# Minibinder mutations against a bulb-type lectin domain protein

The target is a bulb-type lectin domain-containing protein from Cupriavidus alkaliphilus, and the sequence used may represent a single domain.

Target sequence: MKKRALAALLICAISISSYASDRLNLGQKLYFGQNIESPNGQYRLHMESDQRLVLRQSGVEIWHVKGQYSEDRGAVRAELRSILGIISLDLINYRDEAVWSNPRWNYPGGVVPRLTHLQVQNDGNVVLYTRLNAE

Starting binder, a 70-residue minibinder: MKKEFKKELPDHVELQMQKADGKEEEVIKKMKEDHEKILKKEGVDPADAEFDYLIEDGFVYAGLYFKRKD

Here is the predicted structure of the unmutated complex.
Amino acid sequence: MKKRALAALLICAISISSYASDRLNLGQKLYFGQNIESPNGQYRLHMESDQRLVLRQSGVEIWHVKGQYSEDRGAVRAELRSILGIISLDLINYRDEAVWSNPRWNYPGGVVPRLTHLQVQNDGNVVLYTRLNAE
Amino acid sequence: MKKEFKKELPDHVELQMQKADGKEEEVIKKMKEDHEKILKKEGVDPADAEFDYLIEDGFVYAGLYFKRKD
């Protein structure tokens, strides 16, 4: 429940607190205008309406990733997905096709990911954490 | 050719990405130092962990694999 601006007396006296998570869990998505944010508030991984996923430090772009340039086929969301047991951060278009993914990593055979999340950290690292279990 | 490594299967993976833009060696060195700190914190012998990296389009992607101690 959001706090109401009781500051009807002083319109903006009570800020609406909207906590940005520092992590994106497996299957979670960032649509246009959504982000995850480091616990210290300095770094933001933001899905921007120009079809880029952008890491910003205090509003200044550090880097971005982008898929295809076509507006009608460009990324509309970021999502943390599992594909055949391999976890990736994907930029996905309106047809649910990945137009950018982080490079593929090979896991040892006979293991599956568990308890997976992507985190923006206080030093600006974007880190995928996962635990692996034997099948 | 070396045969397959005999370590226990890892149950922890970290994958990091950082922009390097021509400073890849510096970024990789820092990532290795950070990974060593993680291993010390987790009580893992470096010989029981693996660190890999790759470079693509000015980014460094690094992975650290190890078996957690109970």
């Amino acid at each position: 429940m959001k706090k109401r601006a009781l500051a009807a007396l002083l319109i903006c006296a009570i800020s609406i607190s909207s906590y940005a998570s520092d992590r994106l869990n497996l299957g979670q998505k960032l649509y246009f205008g959504q982000n995850i944010e480091s616990p210290n508030g300095q770094y933001r991984l933001h899905m921007e309406s120009d079809q880029r996923l952008v890491l910003r430090q205090s509003g200044v772009e550090i880097w971005h990733v982008k898929g295809q340039y076509s507006e009608d086929r460009g990324a509309v969301r970021a999502e943390l997905r599992s594909i055949l047991g391999i976890i990736s951060l994907d930029l996905i278009n309106y047809r649910d096709e990945a137009v950018w993914s982080n490079p593929r990593w090979n896991y040892p055979g006979g293991v599956v990911p568990r308890l997976t999340h992507l985190q923006v950290q206080n030093d600006g690292n974007v880190v995928l954490y996962t635990r692996l279990n034997a099948e | 050719m070396k045969k397959e490594f005999k370590k226990e299967l890892p149950d922890h993976v970290e994958l990091q990405m950082q922009k390097a833009d021509g400073k890849e060696e510096e970024v990789i060195k820092k990532m290795k130092e950070d990974h060593e700190k993680i291993l010390k914190k987790e009580g893992v012998d470096p010989a029981d962990a693996e660190f890999d990296y790759l470079i693509e389009d000015g980014f460094v992607y690094a992975g650290l694999y190890f078996k957690r101690k109970d």

The site comprises the target strand from Asn125 to Leu132, nearby Gln121 and Asp123, a loop running from Asn102 to Pro108, and a patch around Trp63 and Val65. The binder's first strand pairs with that target strand through backbone hydrogen bonds. Every structure here is a prediction, and every binding outcome is computed rather than measured.

Each variant is compared with the parent sequence, the best design up to that point. All mutations are in the binder.

## Asp11Glu/Leu15Val/Tyr65Val

On the first strand, Asp11 and Leu15 make backbone bonds with the target's Leu132 and Leu128. Leu15 also rests against Leu128 and Trp105, a target ring shared with the binder's third-strand Tyr65.

Predicted binding is weaker, and no reliable arrangement of the complex emerges. Shrinking both neighbors of Trp105 may remove nonpolar cover, but the mutations cannot be judged separately.

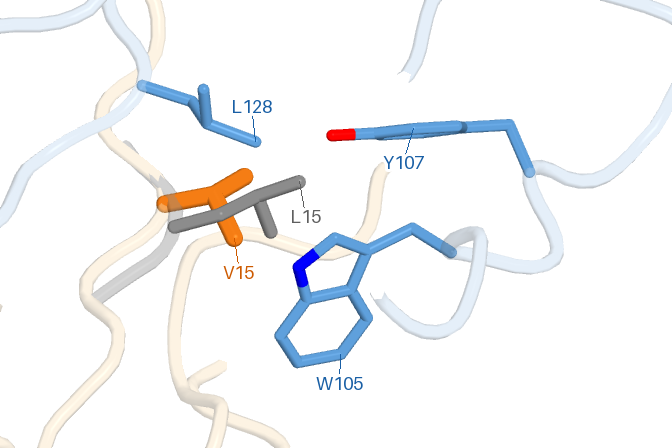
Leu15Val near target Trp105, Tyr107 and Leu128, with the old side chain gray, the new one orange and target residues blue. Here and below, any dashes link polar atoms that lie close in one sampled model; a bond that most other predictions lack is treated as absent in the text.

## Tyr53Phe

Tyr53, on the second strand, only grazes the target's Trp105. Removing its hydroxyl leaves predicted binding about the same, and the parent stays.

Phe53 has no lasting target contact, and binder Pro10 leaves target Pro108. The hydroxyl probably contributes little to the interface.

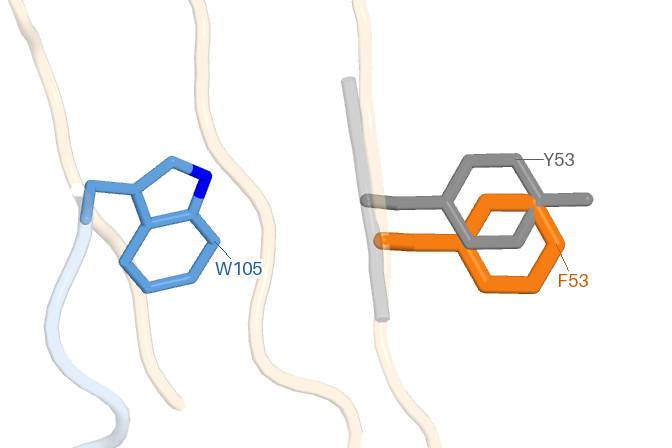
Tyr53Phe beside target Trp105.

## Val13Asn/Met17Val/Tyr65His

Val13 sits among the target's Tyr107, Thr130 and Leu132, and Met17 reaches its Trp63. Both also take part in the strand pairing, while Tyr65 lies against target Trp105.

The variant is predicted to impair binding, and the binder cannot be placed with confidence. A polar asparagine in Val13's largely nonpolar surroundings is one plausible cause among the three.

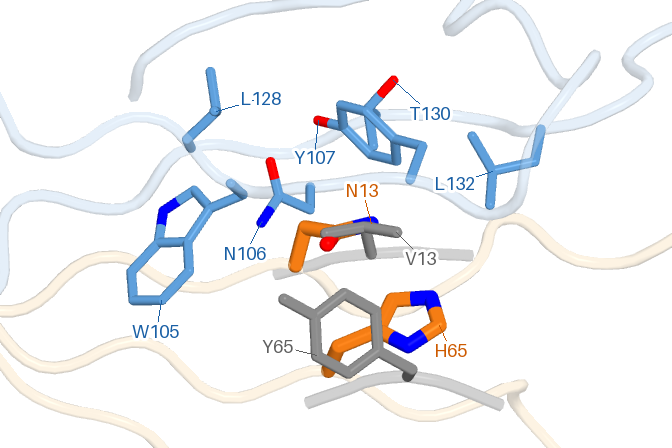
Val13Asn and Tyr65His with target Trp105, Tyr107, Thr130 and Leu132.

## Glu14Arg/Gly63Phe

Glu14, on the first strand, lies across the target's Val127 and Tyr129. Gly63, on the third, hardly reaches target Trp105.

Computed binding goes up sharply, and this variant becomes the parent sequence. Arg14 keeps both contacts and adds a hydrogen bond to Tyr129, while Phe63 meets Trp105. Binder His12 gains contact with target Arg131, though binder Gln18 loses its bond to target Asn125. Arginine's long reach and the added aromatic surface could each help.

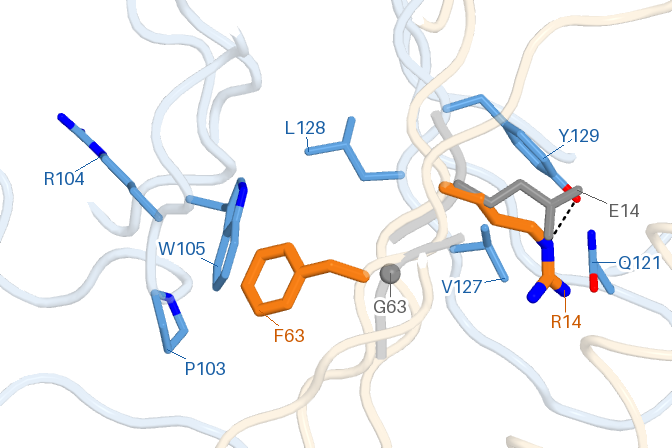
Glu14Arg and Gly63Phe with target Trp105, Val127 and Tyr129.

## His12Tyr/Leu15Val/Met31His

His12 leans on the target's Arg131, and Leu15 now touches its Asn102 and Leu128. Met31, in the helix, makes no persistent target contact.

The predicted effect is positive, so all three mutations are carried forward. Tyr12 stays against Arg131, Val15 keeps the backbone pairing and touches target Trp105, and His31 remains off the interface. The helix also engages: Lys41 forms a hydrogen bond with target Gln121 and a salt bridge with Asp123, and Glu42 bonds to target Tyr129.

These polar links may explain the gain, though no one mutation can be credited. Leu15Val, part of an earlier setback, is evidently tolerated here.

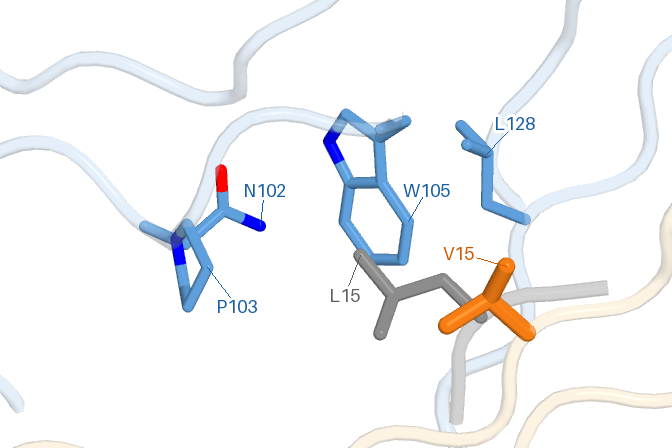
Leu15Val among target Asn102, Pro103, Trp105 and Leu128.

## Arg14Lys/Tyr61Phe

Arg14 hydrogen-bonds to the target's Tyr129, and third-strand Tyr61 covers the target's Asn102 and Pro103. Together these conservative mutations are predicted to weaken binding.

Phe61 preserves the loop contacts. Lys14 still lies over target Val127 and Tyr129 but lacks the hydrogen bond, and the polar links from binder Lys41 and Glu42 disappear. This suggests that positive charge alone does not replace arginine's guanidinium group, although the missing Tyr61 hydroxyl may also matter.

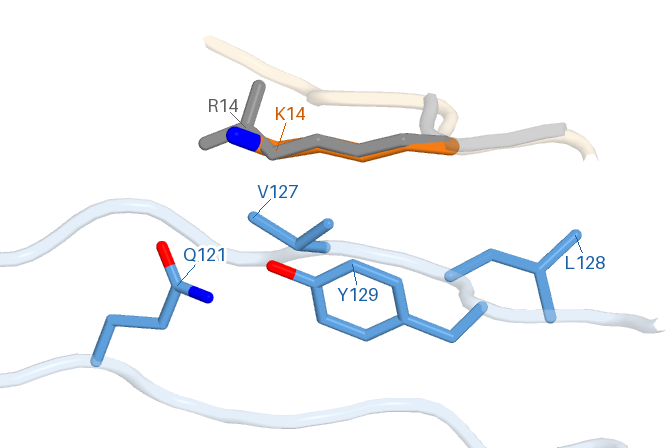
Arg14Lys with target Gln121, Val127 and Tyr129.

## Tyr12Trp/Glu42Gly/Phe59His

Tyr12 contacts the target's Arg131, Glu42 bonds to its Tyr129, and third-strand Phe59 rests on its Trp63 and Val65.

Predicted binding is much weaker, and the binder settles in a different position. Trp12 spreads over target Tyr129, Thr130 and Arg131, but Gly42 loses contact, His59 only brushes Val65, and binder Lys41 loses its partners. Glycine may loosen the helix, and histidine likely suits the nonpolar patch poorly.

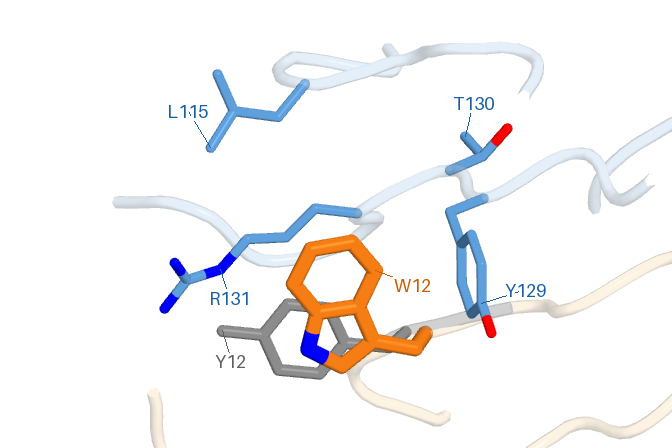
Tyr12Trp with target Tyr129, Thr130 and Arg131.

## Lys19Pro

First-strand Lys19 lies against the target's Trp63 and hydrogen-bonds to the backbone of its His64. With proline here, computed binding is essentially unchanged, and the parent is kept.

Pro19 retains the Trp63 contact without the hydrogen bond, and binder Pro10 meets target Pro108. The bond appears dispensable in this background.

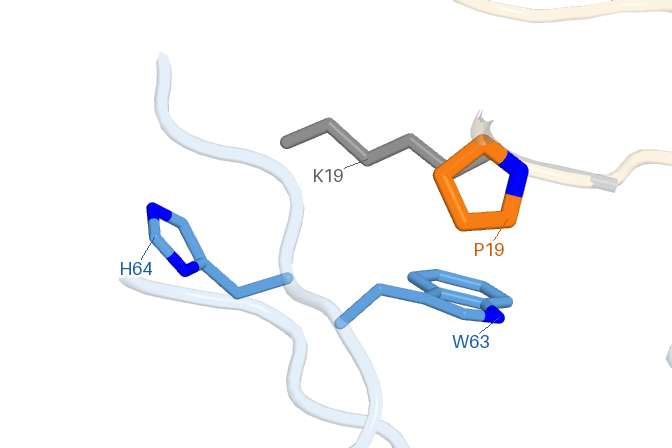
Lys19Pro beside target Trp63 and His64.

## Gln16Ser/Glu42Val/Tyr61Ile

Gln16, midway along the first strand, bonds to the target's Asn125 and touches its Val127. Glu42 bonds to target Tyr129, and Tyr61 covers target Asn102 and Pro103.

The predicted effect is strongly negative. Ser16 scarcely reaches the target strand, Val42 has no stable contact, and Ile61 keeps only Pro103. Binder Asp11 also loses its backbone pairing with target Leu132. The replacements probably lack the reach or polar groups to engage the original partners.

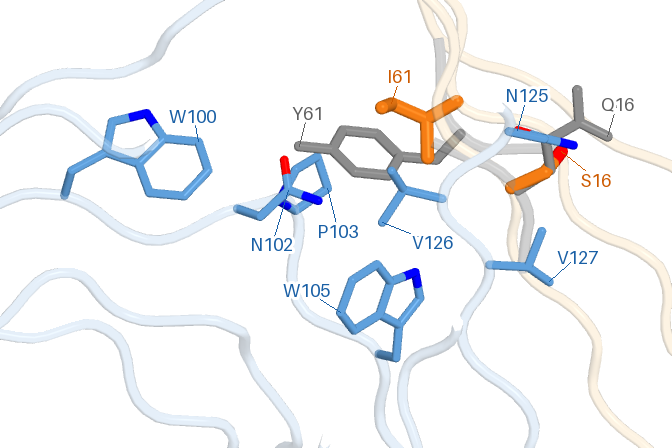
Gln16Ser and Tyr61Ile with target Asn102, Pro103, Asn125 and Val127.

## Gln16His

Here Gln16, with its bond to the target's Asn125 and contact with Val127, changes alone. Computed binding goes down.

His16 touches both residues but makes no hydrogen bond. Binder Gln18 bonds to Asn125 instead, while binder Arg14 and Lys41 lose their bonds to target Tyr129 and Gln121. Glutamine's flexible amide seems to fit this polar network better than a rigid ring.

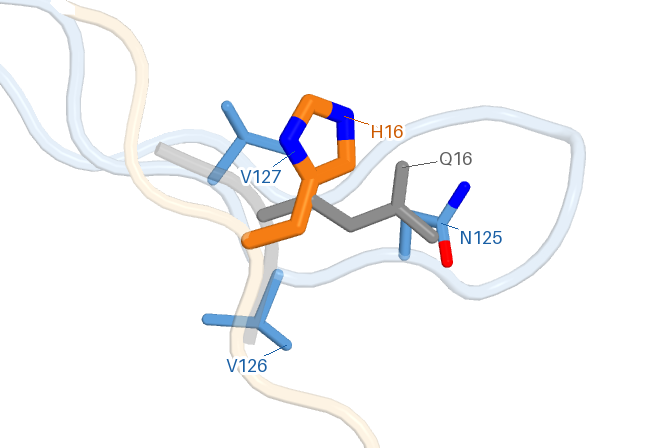
Gln16His facing target Asn125, Val126 and Val127.

## Phe59Met

Phe59 occupies the patch formed by the target's Trp63 and Val65. Methionine is predicted to improve binding, and the variant becomes the parent sequence.

Met59 keeps only the Val65 contact, and binder Met17 comes away from target Trp63 and Trp100. A flexible nonpolar chain may fit more comfortably, but the contacts do not explain the gain.

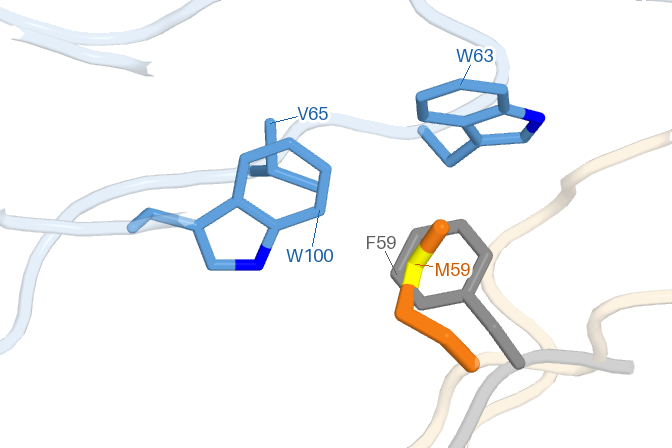
Phe59Met with target Trp63, Val65 and Trp100.

## Phe5Tyr/Asp11Phe/Val13Thr

Phe5, in a binder loop, touches the target's Pro108. Asp11 pairs with target Leu132, and Val13 nestles among target Tyr107, Thr130 and Leu132.

This combination is predicted to impair binding. Tyr5 leaves Pro108, Phe11 adds side-chain contact with Leu132, and Thr13 keeps its backbone bond to Thr130 but no longer fits against it. The binder's Lys41 salt bridge and Glu42 hydrogen bond are also lost. Added hydroxyls at positions 5 and 13 may be unwelcome on these mostly nonpolar surfaces.

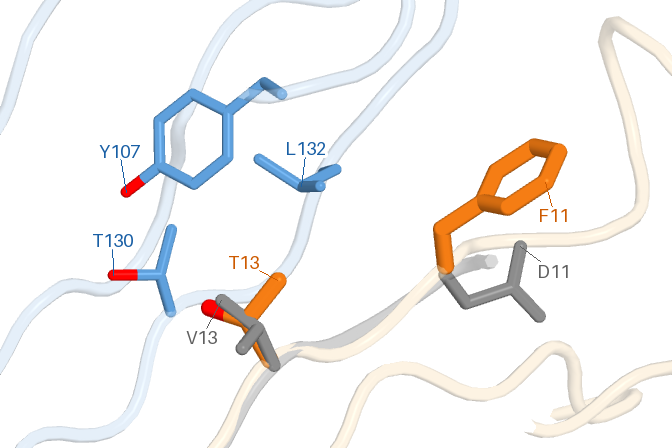
Val13Thr and Asp11Phe with target Tyr107, Thr130 and Leu132.

## Gln18Met/Lys19Pro

Gln18 makes only glancing contact with the target's Trp63, while Lys19 rests on it and bonds to the backbone of target His64.

Computed binding falls steeply. Met18 finds no regular partner, Pro19 keeps only Trp63, and binder Met17 loses side-chain contact with target Val126. Since Lys19Pro alone was neutral before Phe59Met, the cause may be Met18 or proline's new surroundings. The contact changes seem too modest to explain so large a drop.

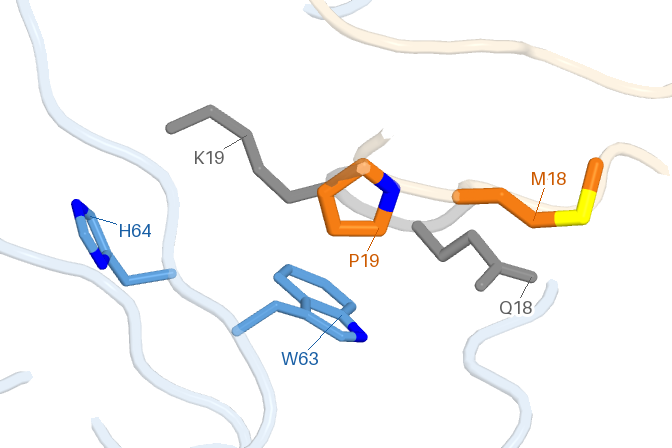
Lys19Pro and Gln18Met near target Trp63 and His64.

## Phe5Met/Tyr12Ser/Phe63Lys

Phe5 touches the target's Pro108, and Tyr12 both lies against and hydrogen-bonds to its Arg131. Binder Phe63 only skims target Trp105 in this parent.

Predicted binding is far weaker, with the binder displaced. Met5 loses Pro108, Ser12 hardly reaches Arg131, and binder Lys41 loses its salt bridge, although Lys63 does contact Trp105. Removing three aromatic rings plausibly costs both interface surface and support for the binder's fold.

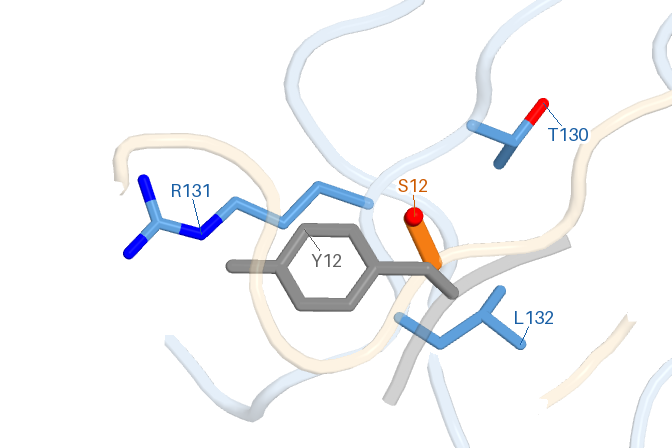
Tyr12Ser with target Thr130, Arg131 and Leu132.

## Leu54Pro/Tyr61Phe/Tyr65Asp

All three positions face the target's loop. Second-strand Leu54 touches its Pro103, Tyr61 covers its Asn102 and Pro103, and Tyr65 bonds to the backbone of its Asn106.

The variant is predicted to weaken binding greatly. Pro54 and Phe61 keep their partners, with Phe61 adding target Trp100, but Asp65 loses contact. The binder moves, and its Asp11 unpairs from target Leu132. Proline may distort the sheet, and aspartate is probably too short to stand in for tyrosine.

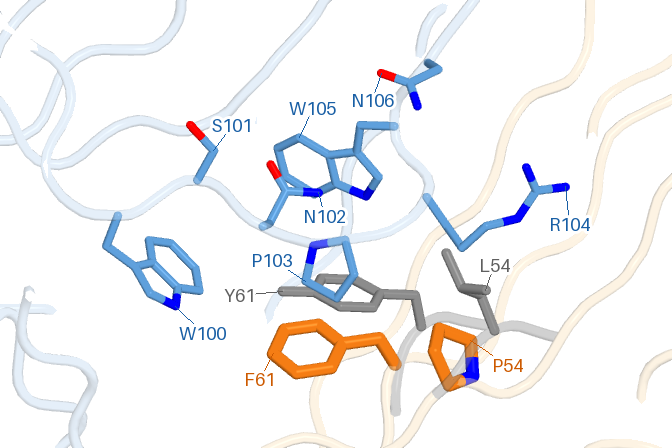
Tyr61Phe and Leu54Pro with target Trp100, Asn102 and Pro103.

## Lys41Leu/Leu54His

Lys41 links the helix to the target's Gln121 and Asp123, and Leu54 touches the target's Pro103.

The predicted effect is negative. His54 still meets Pro103, but Leu41 makes no lasting contact and binder Glu42 loses its bond to target Tyr129. New backbone bonds from binder Met1 and Lys3 to target Asn106 do not compensate. Losing the salt bridge is a likely cause, though it is not tested alone.

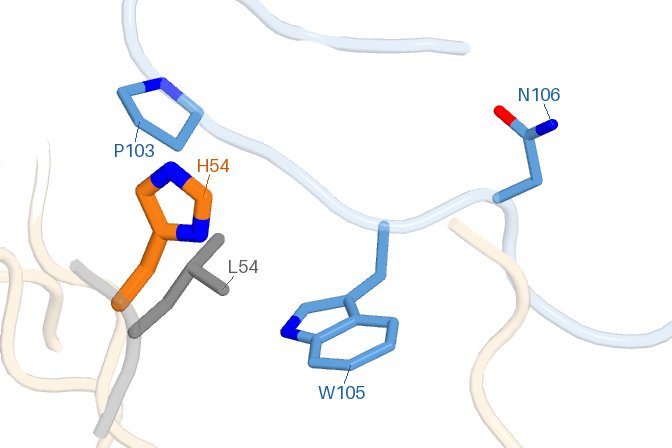
Leu54His near target Pro103, Trp105 and Asn106.

## Leu9Asn/Arg14Glu/Lys19Pro

Leu9, in a binder loop, touches the target's Pro108. Arg14 bonds to target Tyr129, and Lys19 to the backbone of target His64.

Computed binding goes down markedly, and the binder sits differently. Asn9 keeps Pro108, and Pro19 touches target Ile62 and Trp63. Glu14 retains its contacts but not the hydrogen bond, while binder Lys41 loses its salt bridge and Glu42 leaves Tyr129. A negative charge near Glu42 may disturb this network, although the other mutations could contribute.

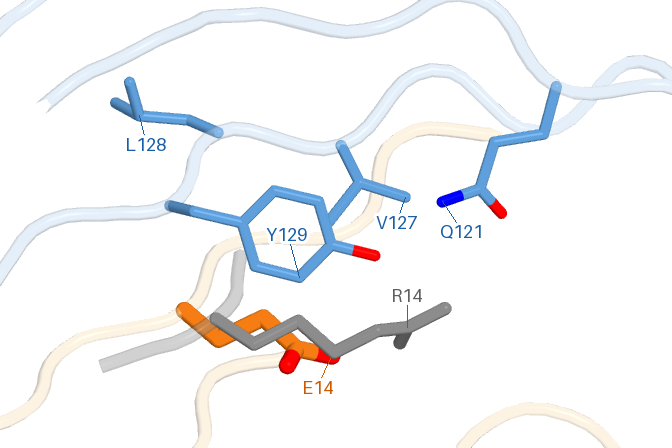
Arg14Glu with target Gln121, Val127 and Tyr129.

## The design with His12Tyr/Glu14Arg/Leu15Val/Met31His/Phe59Met/Gly63Phe

The best design is the Phe59Met variant, which carries these six mutations. Its interface is modelled with confidence, and its predicted binding is much stronger than that of the starting binder.

Final sequence: MKKEFKKELPDYVRVQMQKADGKEEEVIKKHKEDHEKILKKEGVDPADAEFDYLIEDGMVYAFLYFKRKD

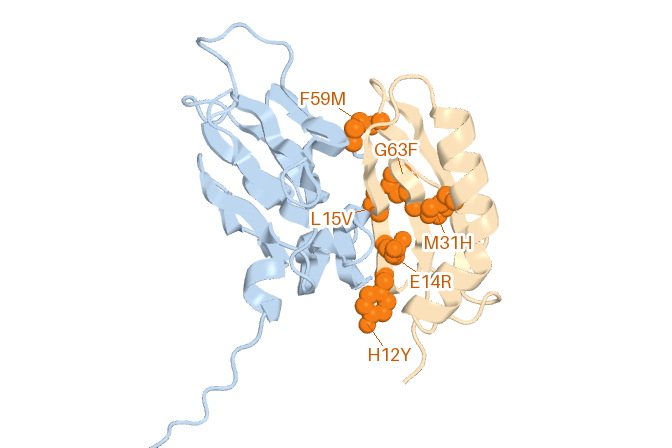
The whole final complex, with the target pale blue, the binder pale orange and side chains that differ from the start as orange spheres.

## What this target wants from a binder

The predictions favor a binder strand, positions 11 to 17, paired with the target's backbone from Leu132 to Val126. Along it they favor tyrosine at 12 against target Arg131, nonpolar valine at 13 beside target Tyr107 and Leu132, arginine at 14 for target Tyr129, and glutamine at 16 for target Asn125. On the helix, they favor Lys41 facing target Gln121 and Asp123, and Glu42 facing target Tyr129.

Around this core, the models prefer methionine at 59 against target Val65. They retain binder Phe5, Leu54, Tyr61 and Tyr65 along the target's loop, and Phe63 near its Trp105. Only the preferences for Gln16 over histidine and Met59 over phenylalanine rest on single mutations; the rest are inferred from combinations.

The predictions argue against polar residues at 13, replacing Arg14 or Gln16, stripping the helix of its charged contacts, and swapping the interface tyrosines for small side chains. Proline in the strands brings no predicted gain. Added contacts elsewhere do not make up for a disrupted polar network around the paired strand.